# Minibinder variants against a DUF4411 family protein

Target, a DUF4411 family protein: MVIYCIDTSALIAAWQERYPPENFPVFWTRVDYLIMAGRLVAPTEVLAETGKRSDELHKWLSARKQMFRELEDDIQIAAAAVLAQFPRLVGERRLRTSADPFVIALARVSKLQIVTEEKPTGNVQQRPNIPDVVTALGMPPCMGLLELIRTENWVVG

Starting binder: QDELDKLVEEAYKEAKEYYKKNYGDRKFSKSRFFIFFLQYLLEKNKSPEVAIEVAKRFRKFVKKQ

Modelled complex:
Amino acid sequence: MVIYCIDTSALIAAWQERYPPENFPVFWTRVDYLIMAGRLVAPTEVLAETGKRSDELHKWLSARKQMFRELEDDIQIAAAAVLAQFPRLVGERRLRTSADPFVIALARVSKLQIVTEEKPTGNVQQRPNIPDVVTALGMPPCMGLLELIRTENWVVG
Amino acid sequence: QDELDKLVEEAYKEAKEYYKKNYGDRKFSKSRFFIFFLQYLLEKNKSPEVAIEVAKRFRKFVKKQ
Repeated sequence: MVIYCIDTSALIAAWQERYPPENFPVFWTRVDYLIMAGRLVAPTEVLAETGKRSDELHKWLSARKQMFRELEDDIQIAAAAVLAQFPRLVGERRLRTSADPFVIALARVSKLQIVTEEKPTGNVQQRPNIPDVVTALGMPPCMGLLELIRTENWVVG
Repeated sequence: QDELDKLVEEAYKEAKEYYKKNYGDRKFSKSRFFIFFLQYLLEKNKSPEVAIEVAKRFRKFVKKQ
């Protein structure tokens, strides 16, 4: 049974662009079922990032805190390893809230399927995105929202 | 060990001061500081192995503060 780790890019794209809840309520019912089943998780840093992008999405997610994982020691160590190997993942001297190292770390430690709308740059050393790092680490390939729908056989429209 | 503990404490103090200079008017976040601290160590040419050892001690050290 697949357990998904979703990042901020996928949540925002789903909420604002692809499946706005006013027009696609069944998509969010399906997401909610995954959350209730313990099959969709994210680091707590993803919740914090959504609060900077969308008040309504943040409120919806804040009612579903069981999906958010606190940073335990093993996840912090894994995030440090990811950042040490791919320091440009969060950019130079930037302290904007970036959940990317924690998404990768949580998925690596817990063997989760990453769901993201980030695209690979093809240059993991200079311009790493989540898919570039995942490939370099030999983790399962990332999937996007359409692939999630197909994998779960959702009918949402 | 004592020597690594001293390195961690010194690095923490330096990183905290630098963090305050650059981001002191923002709400403090442990995860943001953790990423900044690691970036700070890597910029100072500390080996990746040292950065990982620091991460193992970070939660314990921050709780003592």

All structures here were computed rather than measured, and every effect on binding is a prediction drawn from the modelled interface.

Variant 1. Arg59Lys, in the binder's third helix, ranked about level with the starting design, which remained the reference. The mutation exchanged one long, positively charged side chain for another. Neither binder could be placed reliably on the target, so there were no contacts to compare.

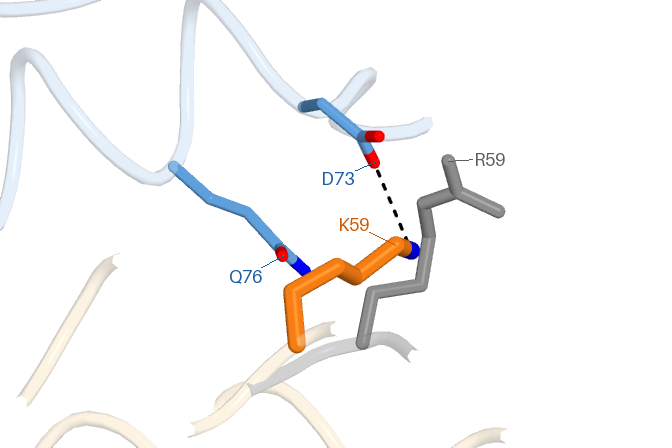
Arg59Lys with target Asp73 and Gln76; close-ups show the old side chain in gray, the new one in orange and target residues in blue. Throughout, dashed lines are the polar contacts of just the one model drawn; the description keeps to bonds found in a majority of the models.

Variant 2. Tyr23Phe/Glu43Arg left the ranking essentially unchanged and was not kept. It removed a hydroxyl from the binder's first helix and reversed a charge in the second. The binder's position on the target remained uncertain, so neither residue could be assigned a partner.

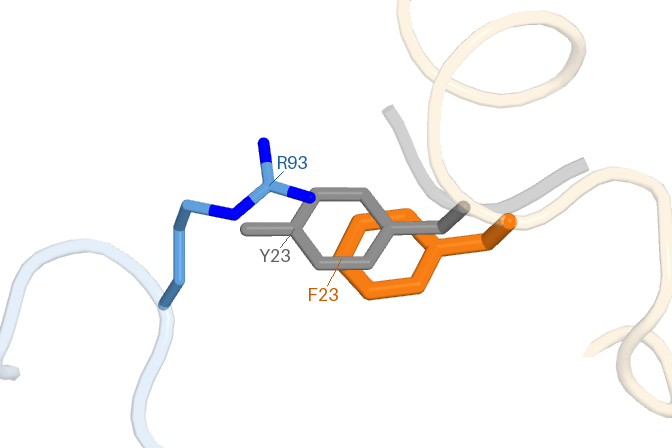
Tyr23Phe with target Arg93, the old binder superimposed on the new pose.

Variant 3. Ser31Gly also ranked alongside the starting design and was set aside. Replacing a small polar residue with glycine gave the binder's second helix more backbone freedom, but no well-defined binding mode emerged.

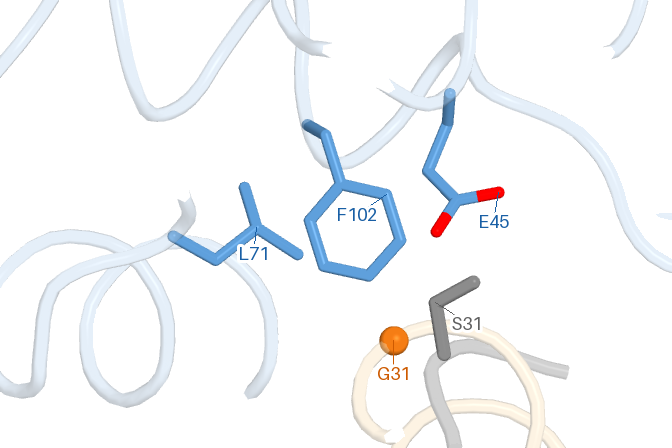
Ser31Gly with target Glu45, Leu71 and Phe102.

Variant 4. Arg59Asp ranked higher and became the reference. The binder now had a definite modelled position, with its Asp59 close to target Asp73. Two neighboring negative charges would normally repel, so this contact did not explain the gain. Since neither arginine nor lysine had given a settled complex, the benefit may have come from removing a long, positive side chain from this part of the third helix.

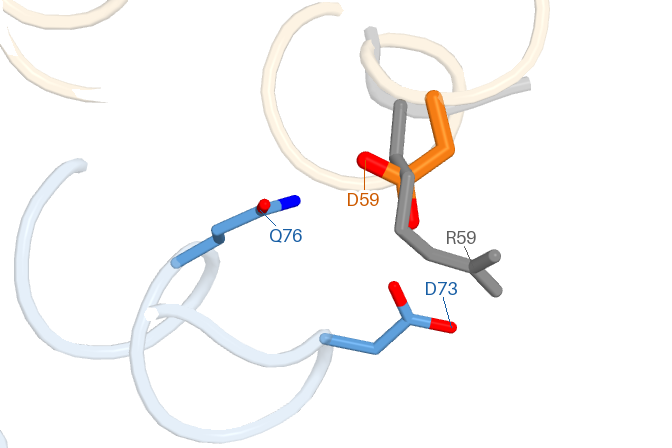
Arg59Asp with target Asp73 and Gln76.

Variant 5. Leu38Met, in the second helix, made no real difference to the ranking and was not adopted. Methionine lay against target Ala80 and Leu83 just as leucine had, suggesting that this nonpolar patch accepted either similarly sized side chain. Elsewhere, binder Phe34 gained packing against target Ala79 and Ala80, while other contacts disappeared, including that of binder Pro48 with target Ala84.

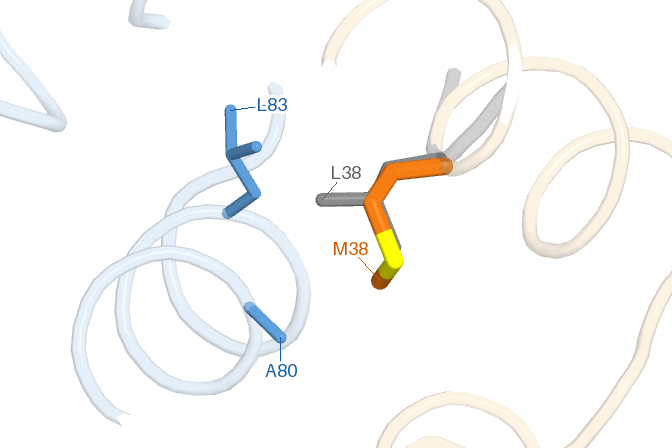
Leu38Met with target Ala80 and Leu83.

Variant 6. Asp59Asn ranked about the same as the reference, so Asp59 stayed. The neutral amide replaced the like-charge pairing with a hydrogen bond to target Asp73, which looked more favorable but brought no predicted advantage. A negative charge therefore seemed unnecessary at binder position 59. What aspartate and asparagine shared was a short side chain with no positive charge.

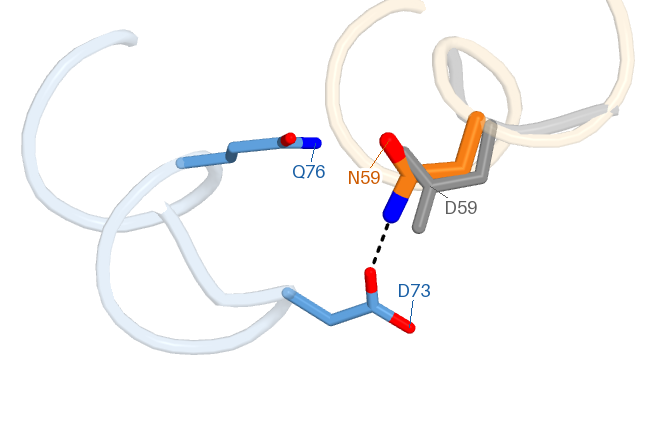
Asp59Asn with target Asp73 and Gln76.

Variant 7. Leu38Met/Pro48Val ranked far higher, and both mutations were carried forward. Binder Met38 still covered target Ala80 and Leu83. Near the start of the third helix, Val48 reached target Ala81 as well as the Ala84 that proline had touched, and binder Tyr18 took over from Tyr23 in hydrogen bonding to the backbone of target Leu95. Because Leu38Met alone had been neutral, the gain pointed to Pro48Val, either by itself or in cooperation with Met38. A compact, branched side chain plausibly suited the shallow surface formed by the target's alanines.

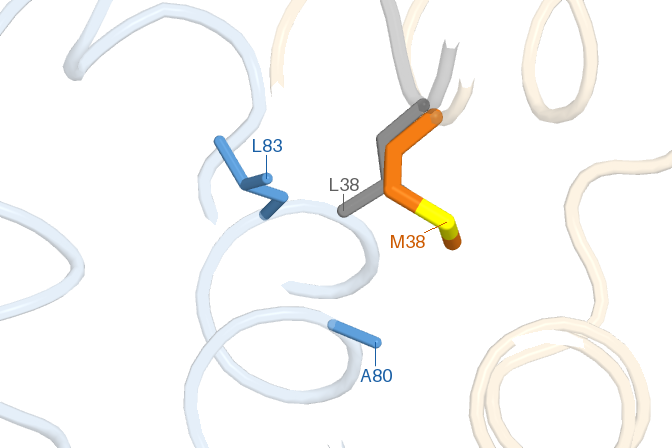
Leu38Met, one mutation of the pair, with target Ala80 and Leu83.

Variant 8. With Ile52Glu, in the third helix, the design ranked higher and replaced the reference. Glutamate rested against target Ile77 and Ala81 as isoleucine had, presumably through the nonpolar stem of its side chain. Binder Ala51 came into contact with target Ala80, and binder Tyr18 added a hydrogen bond to the backbone of target Arg94, while binder Phe36, Gln39 and Tyr40 lost contact with target Leu95. The new charge had no evident partner, so the gain may have reflected a shift in how the whole binder sat.

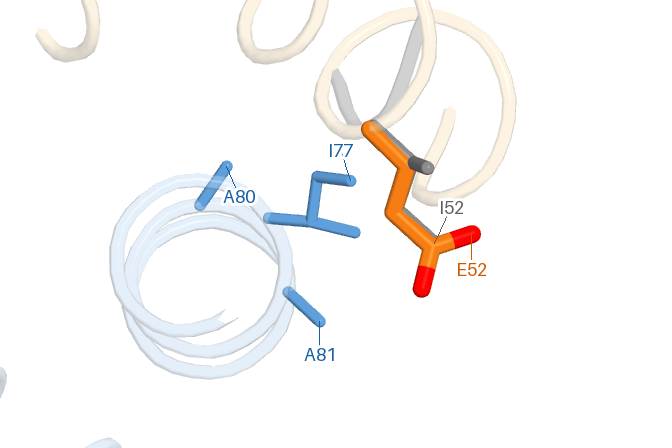
Ile52Glu with target Ile77, Ala80 and Ala81.

Variant 9. Tyr18Phe, in the first helix, ranked on a par with the reference and was not retained. Losing the hydroxyl removed the hydrogen bonds to the backbone of target Arg94 and Leu95, but the ring still lay against Leu95. Those bonds to the target loop apparently mattered little while the ring stayed in place.

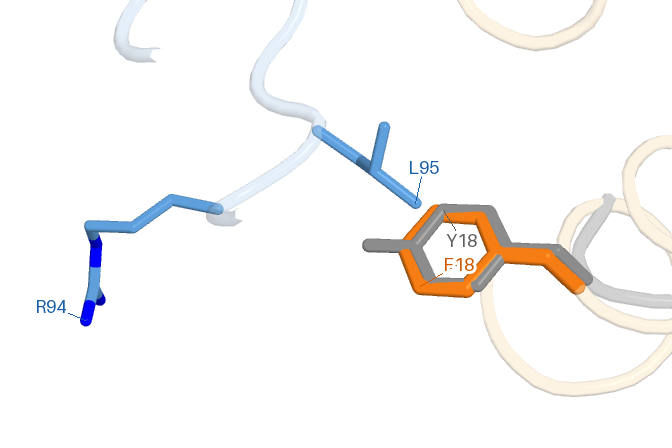
Tyr18Phe with target Arg94 and Leu95.

Variant 10. Ala55Glu ranked far lower and was discarded. In the reference, this third-helix alanine sat against target Gln76 and Ile77, with a backbone hydrogen bond to Gln76. With glutamate, the binder no longer had a dependable placement. The helices probably approached too closely here to admit a longer, charged side chain, although the same residue had been favored about one turn away at binder position 52.

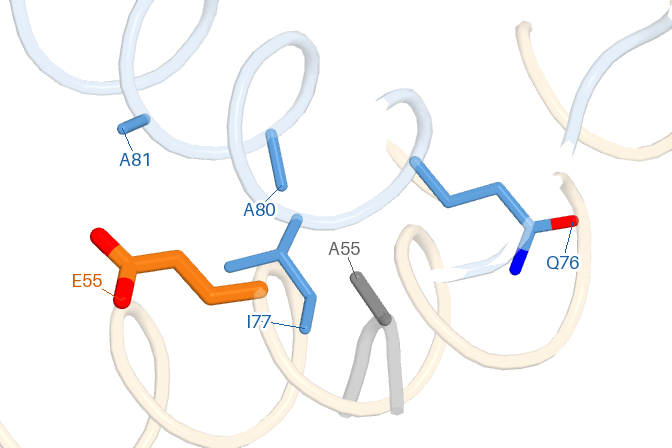
Ala55Glu with target Gln76, Ile77, Ala80 and Ala81, the variant superimposed on the earlier design's pose.

Variant 11. Tyr18Lys ranked lower, and tyrosine stayed. Lysine made no consistent contact with the target, giving up both the hydrogen bonds to the loop backbone and the packing against target Leu95. Phenylalanine had shed the same bonds without penalty, so the loss of the ring against Leu95 was the likelier cause.

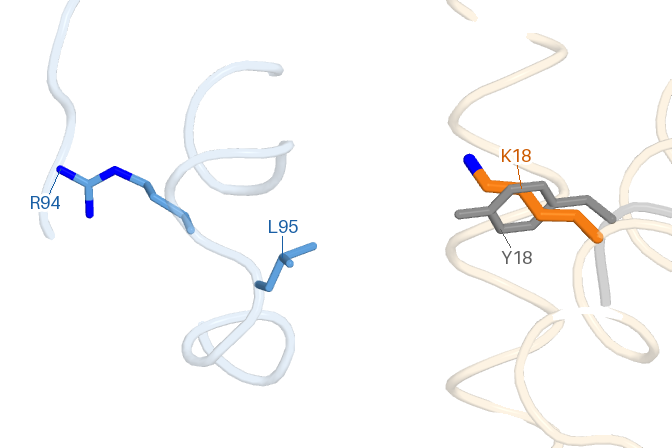
Tyr18Lys with target Arg94 and Leu95.

Variant 12. Lys46Pro, in the loop between the binder's second and third helices, lowered the ranking and was dropped. Lysine had no regular partner on the target, and proline only grazed target Ala84. Some packing was gained elsewhere, but binder Lys30 and Tyr18 lost their hydrogen bonds to the backbone of target Leu71 and Arg94, respectively, and binder Phe34 left target Ala79. Proline's restricted backbone may have altered how the loop positioned the helices.

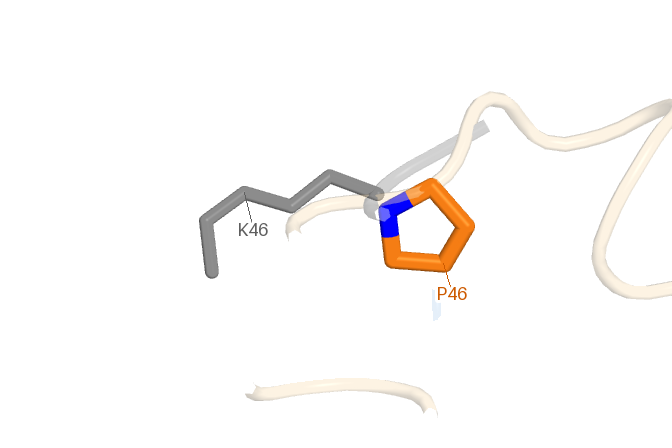
Lys46Pro, with no target residue near enough to be drawn.

Variant 13. Phe34Leu ranked far below the reference and was not kept. From the second helix, the phenylalanine ring had spanned target Leu71, Gln76, Ala79, Ala80, Leu83 and Phe102, whereas leucine reached only Phe102. Binder Leu42 also parted from target Leu83, and binder Val48 from target Ala81. Hydrophobicity alone seemed insufficient in this largely nonpolar pocket, which probably needed the breadth and reach of the ring.

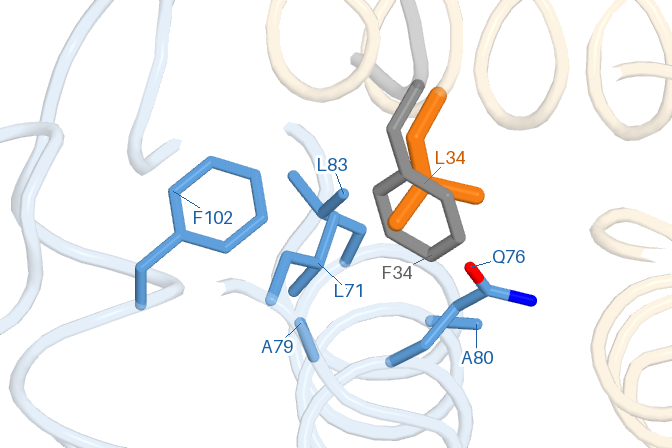
Phe34Leu with target Leu71, Gln76, Ala79, Ala80, Leu83 and Phe102.

Variant 14. Ile35His, at the next position along the helix, ranked lower and was rejected. Isoleucine had leaned on target Phe102; histidine kept that contact and extended to target Leu83, Val90, Thr97 and Ser98. Touching more of the target did not improve the prediction. One possible reason is that a polar ring, partly buried among nonpolar side chains, gave up water without gaining a hydrogen bond of its own.

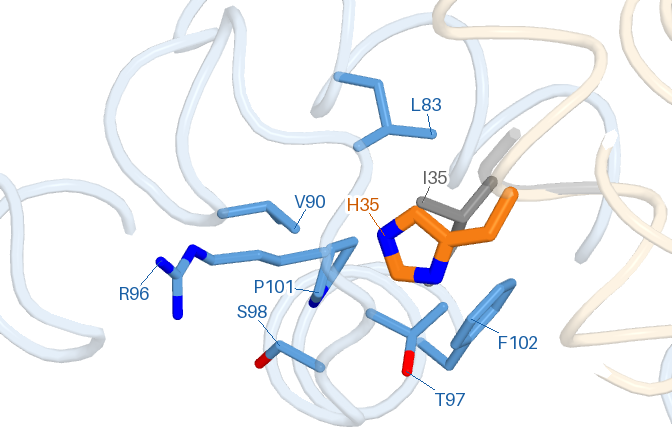
Ile35His with surrounding target residues, including Leu83, Val90, Thr97, Ser98 and Phe102.

Variant 15. Lys30Asn sent the design far lower in the ranking, so lysine was retained. Early in the second helix, Lys30 had lain along target Leu71 and hydrogen bonded both to its backbone and to target Gln76. The asparagine variant could not be positioned with confidence. Asparagine can also donate hydrogen bonds, but it lacks lysine's charge and was probably too short to reach the same partners.

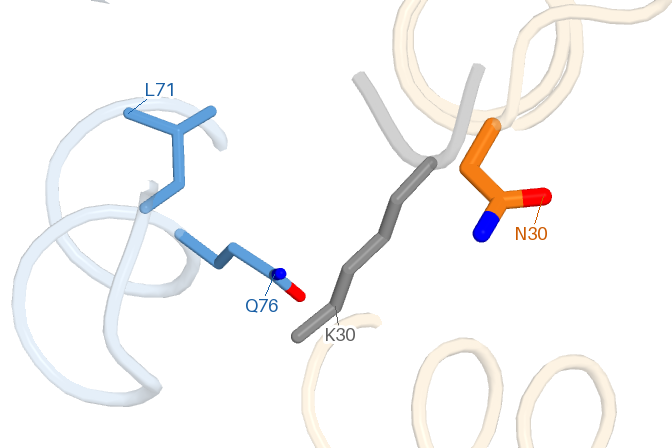
Lys30Asn with target Leu71 and Gln76.

Variant 16. Met38Tyr ranked far lower and went no further. Tyrosine remained against target Ala80 but lost methionine's contact with target Leu83, and a new contact between binder Ile35 and target Val90 did not compensate. Leucine and methionine had both reached Ala80 and Leu83, which suggested that this site suited a medium aliphatic chain better than a large, rigid ring with a polar tip.

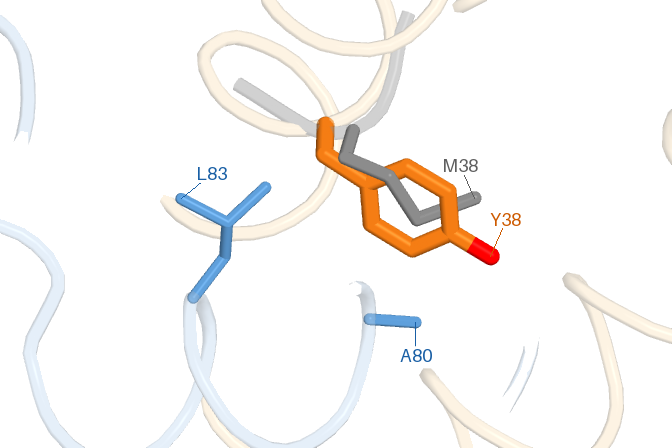
Met38Tyr with target Ala80 and Leu83.

Variant 17. Phe58Leu, in the third helix, ranked roughly even with the reference, which stayed as it was. Both side chains only brushed target Gln76, so this ring seemed peripheral, unlike that of binder Phe34. Binder Lys30 lost its hydrogen bond to target Gln76 without evident cost, hinting that this bond alone did not account for the lysine's importance.

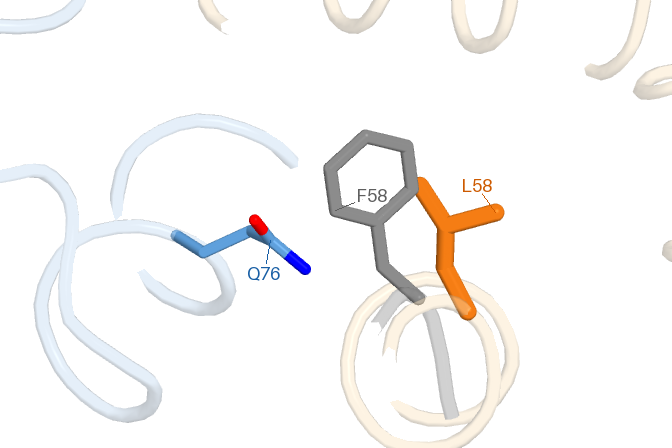
Phe58Leu with target Gln76.

Variant 18. Leu41Val/Leu42Thr, late in the second helix, left the ranking about where it was, and neither mutation was adopted. Binder position 41 had no lasting target contact with either side chain. At position 42, threonine kept leucine's contact with target Ala84 but no longer reached target Leu83. Binder Lys30 also lost its hydrogen bonds to target Leu71 and Gln76, so its length, packing or charge may have mattered more than those bonds.

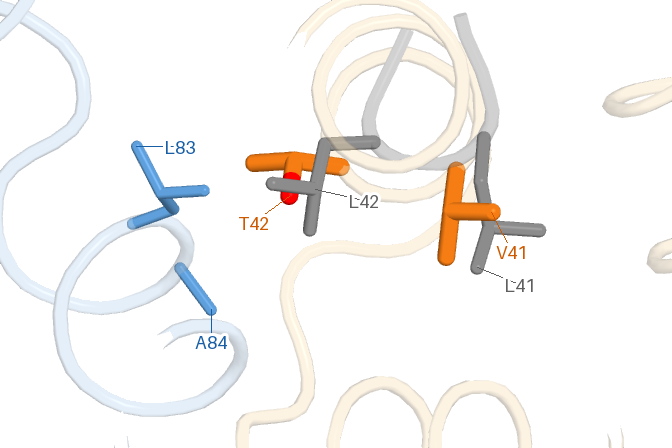
Leu41Val/Leu42Thr with target Leu83 and Ala84.

Variant 19. Val48Phe ranked far lower, and valine remained. Both side chains contacted target Ala81, Ala84 and Gln85, so their immediate partners did not explain the drop. Nearby, however, binder Ala51 lost its packing against target Ala80. The bulky ring may have propped the helices apart where the smaller valine let them close.

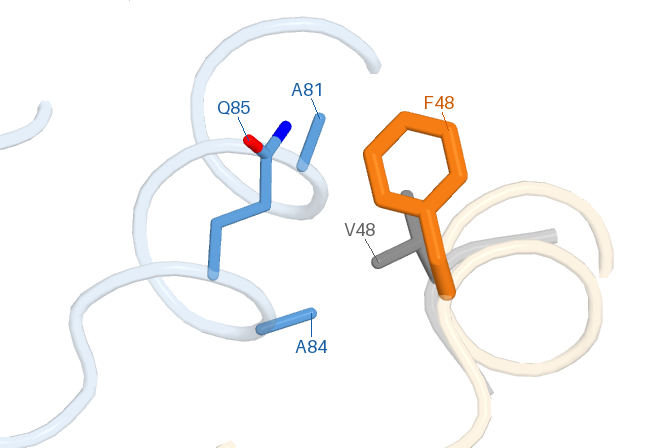
Val48Phe with target Ala81, Ala84 and Gln85.

The best design overall was variant 8, carrying Leu38Met/Pro48Val/Ile52Glu/Arg59Asp. It ranked far higher than the starting design and had a confidently predicted interface.

Final binder: QDELDKLVEEAYKEAKEYYKKNYGDRKFSKSRFFIFFMQYLLEKNKSVEVAEEVAKRFDKFVKKQ

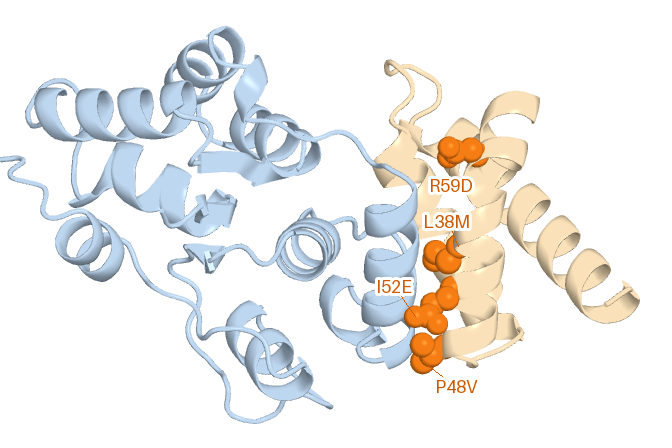
The final complex, with the target in pale blue, the binder in pale orange and side chains that differ from the start as orange spheres.

Against this target, the predictions favored a binder whose second and third helices fitted closely around the alanine-rich target helix from Gln76 to Gln85. On the binder's second helix, they favored a phenylalanine ring at position 34, a medium aliphatic residue such as methionine or leucine at 38, nonpolar isoleucine over histidine at 35, and a long lysine at 30 reaching target Leu71. On the third helix, they favored compact side chains at the close contacts, valine at 48 and alanine at 55, along with glutamate over isoleucine at 52 and a short aspartate or asparagine at 59. From the first helix, an aromatic ring at 18 was preferred against target Leu95, with or without its hydroxyl.

Binder positions 41, 42 and 58 tolerated smaller residues, and neither an extra hydrogen bond nor a wider set of contacts reliably improved predicted binding. The predictions argued against aromatic bulk at binder positions 38 and 48, glutamate at 55, shortening the side chain at 30 or 34, lysine at 18, proline at 46, and a long positive side chain at 59.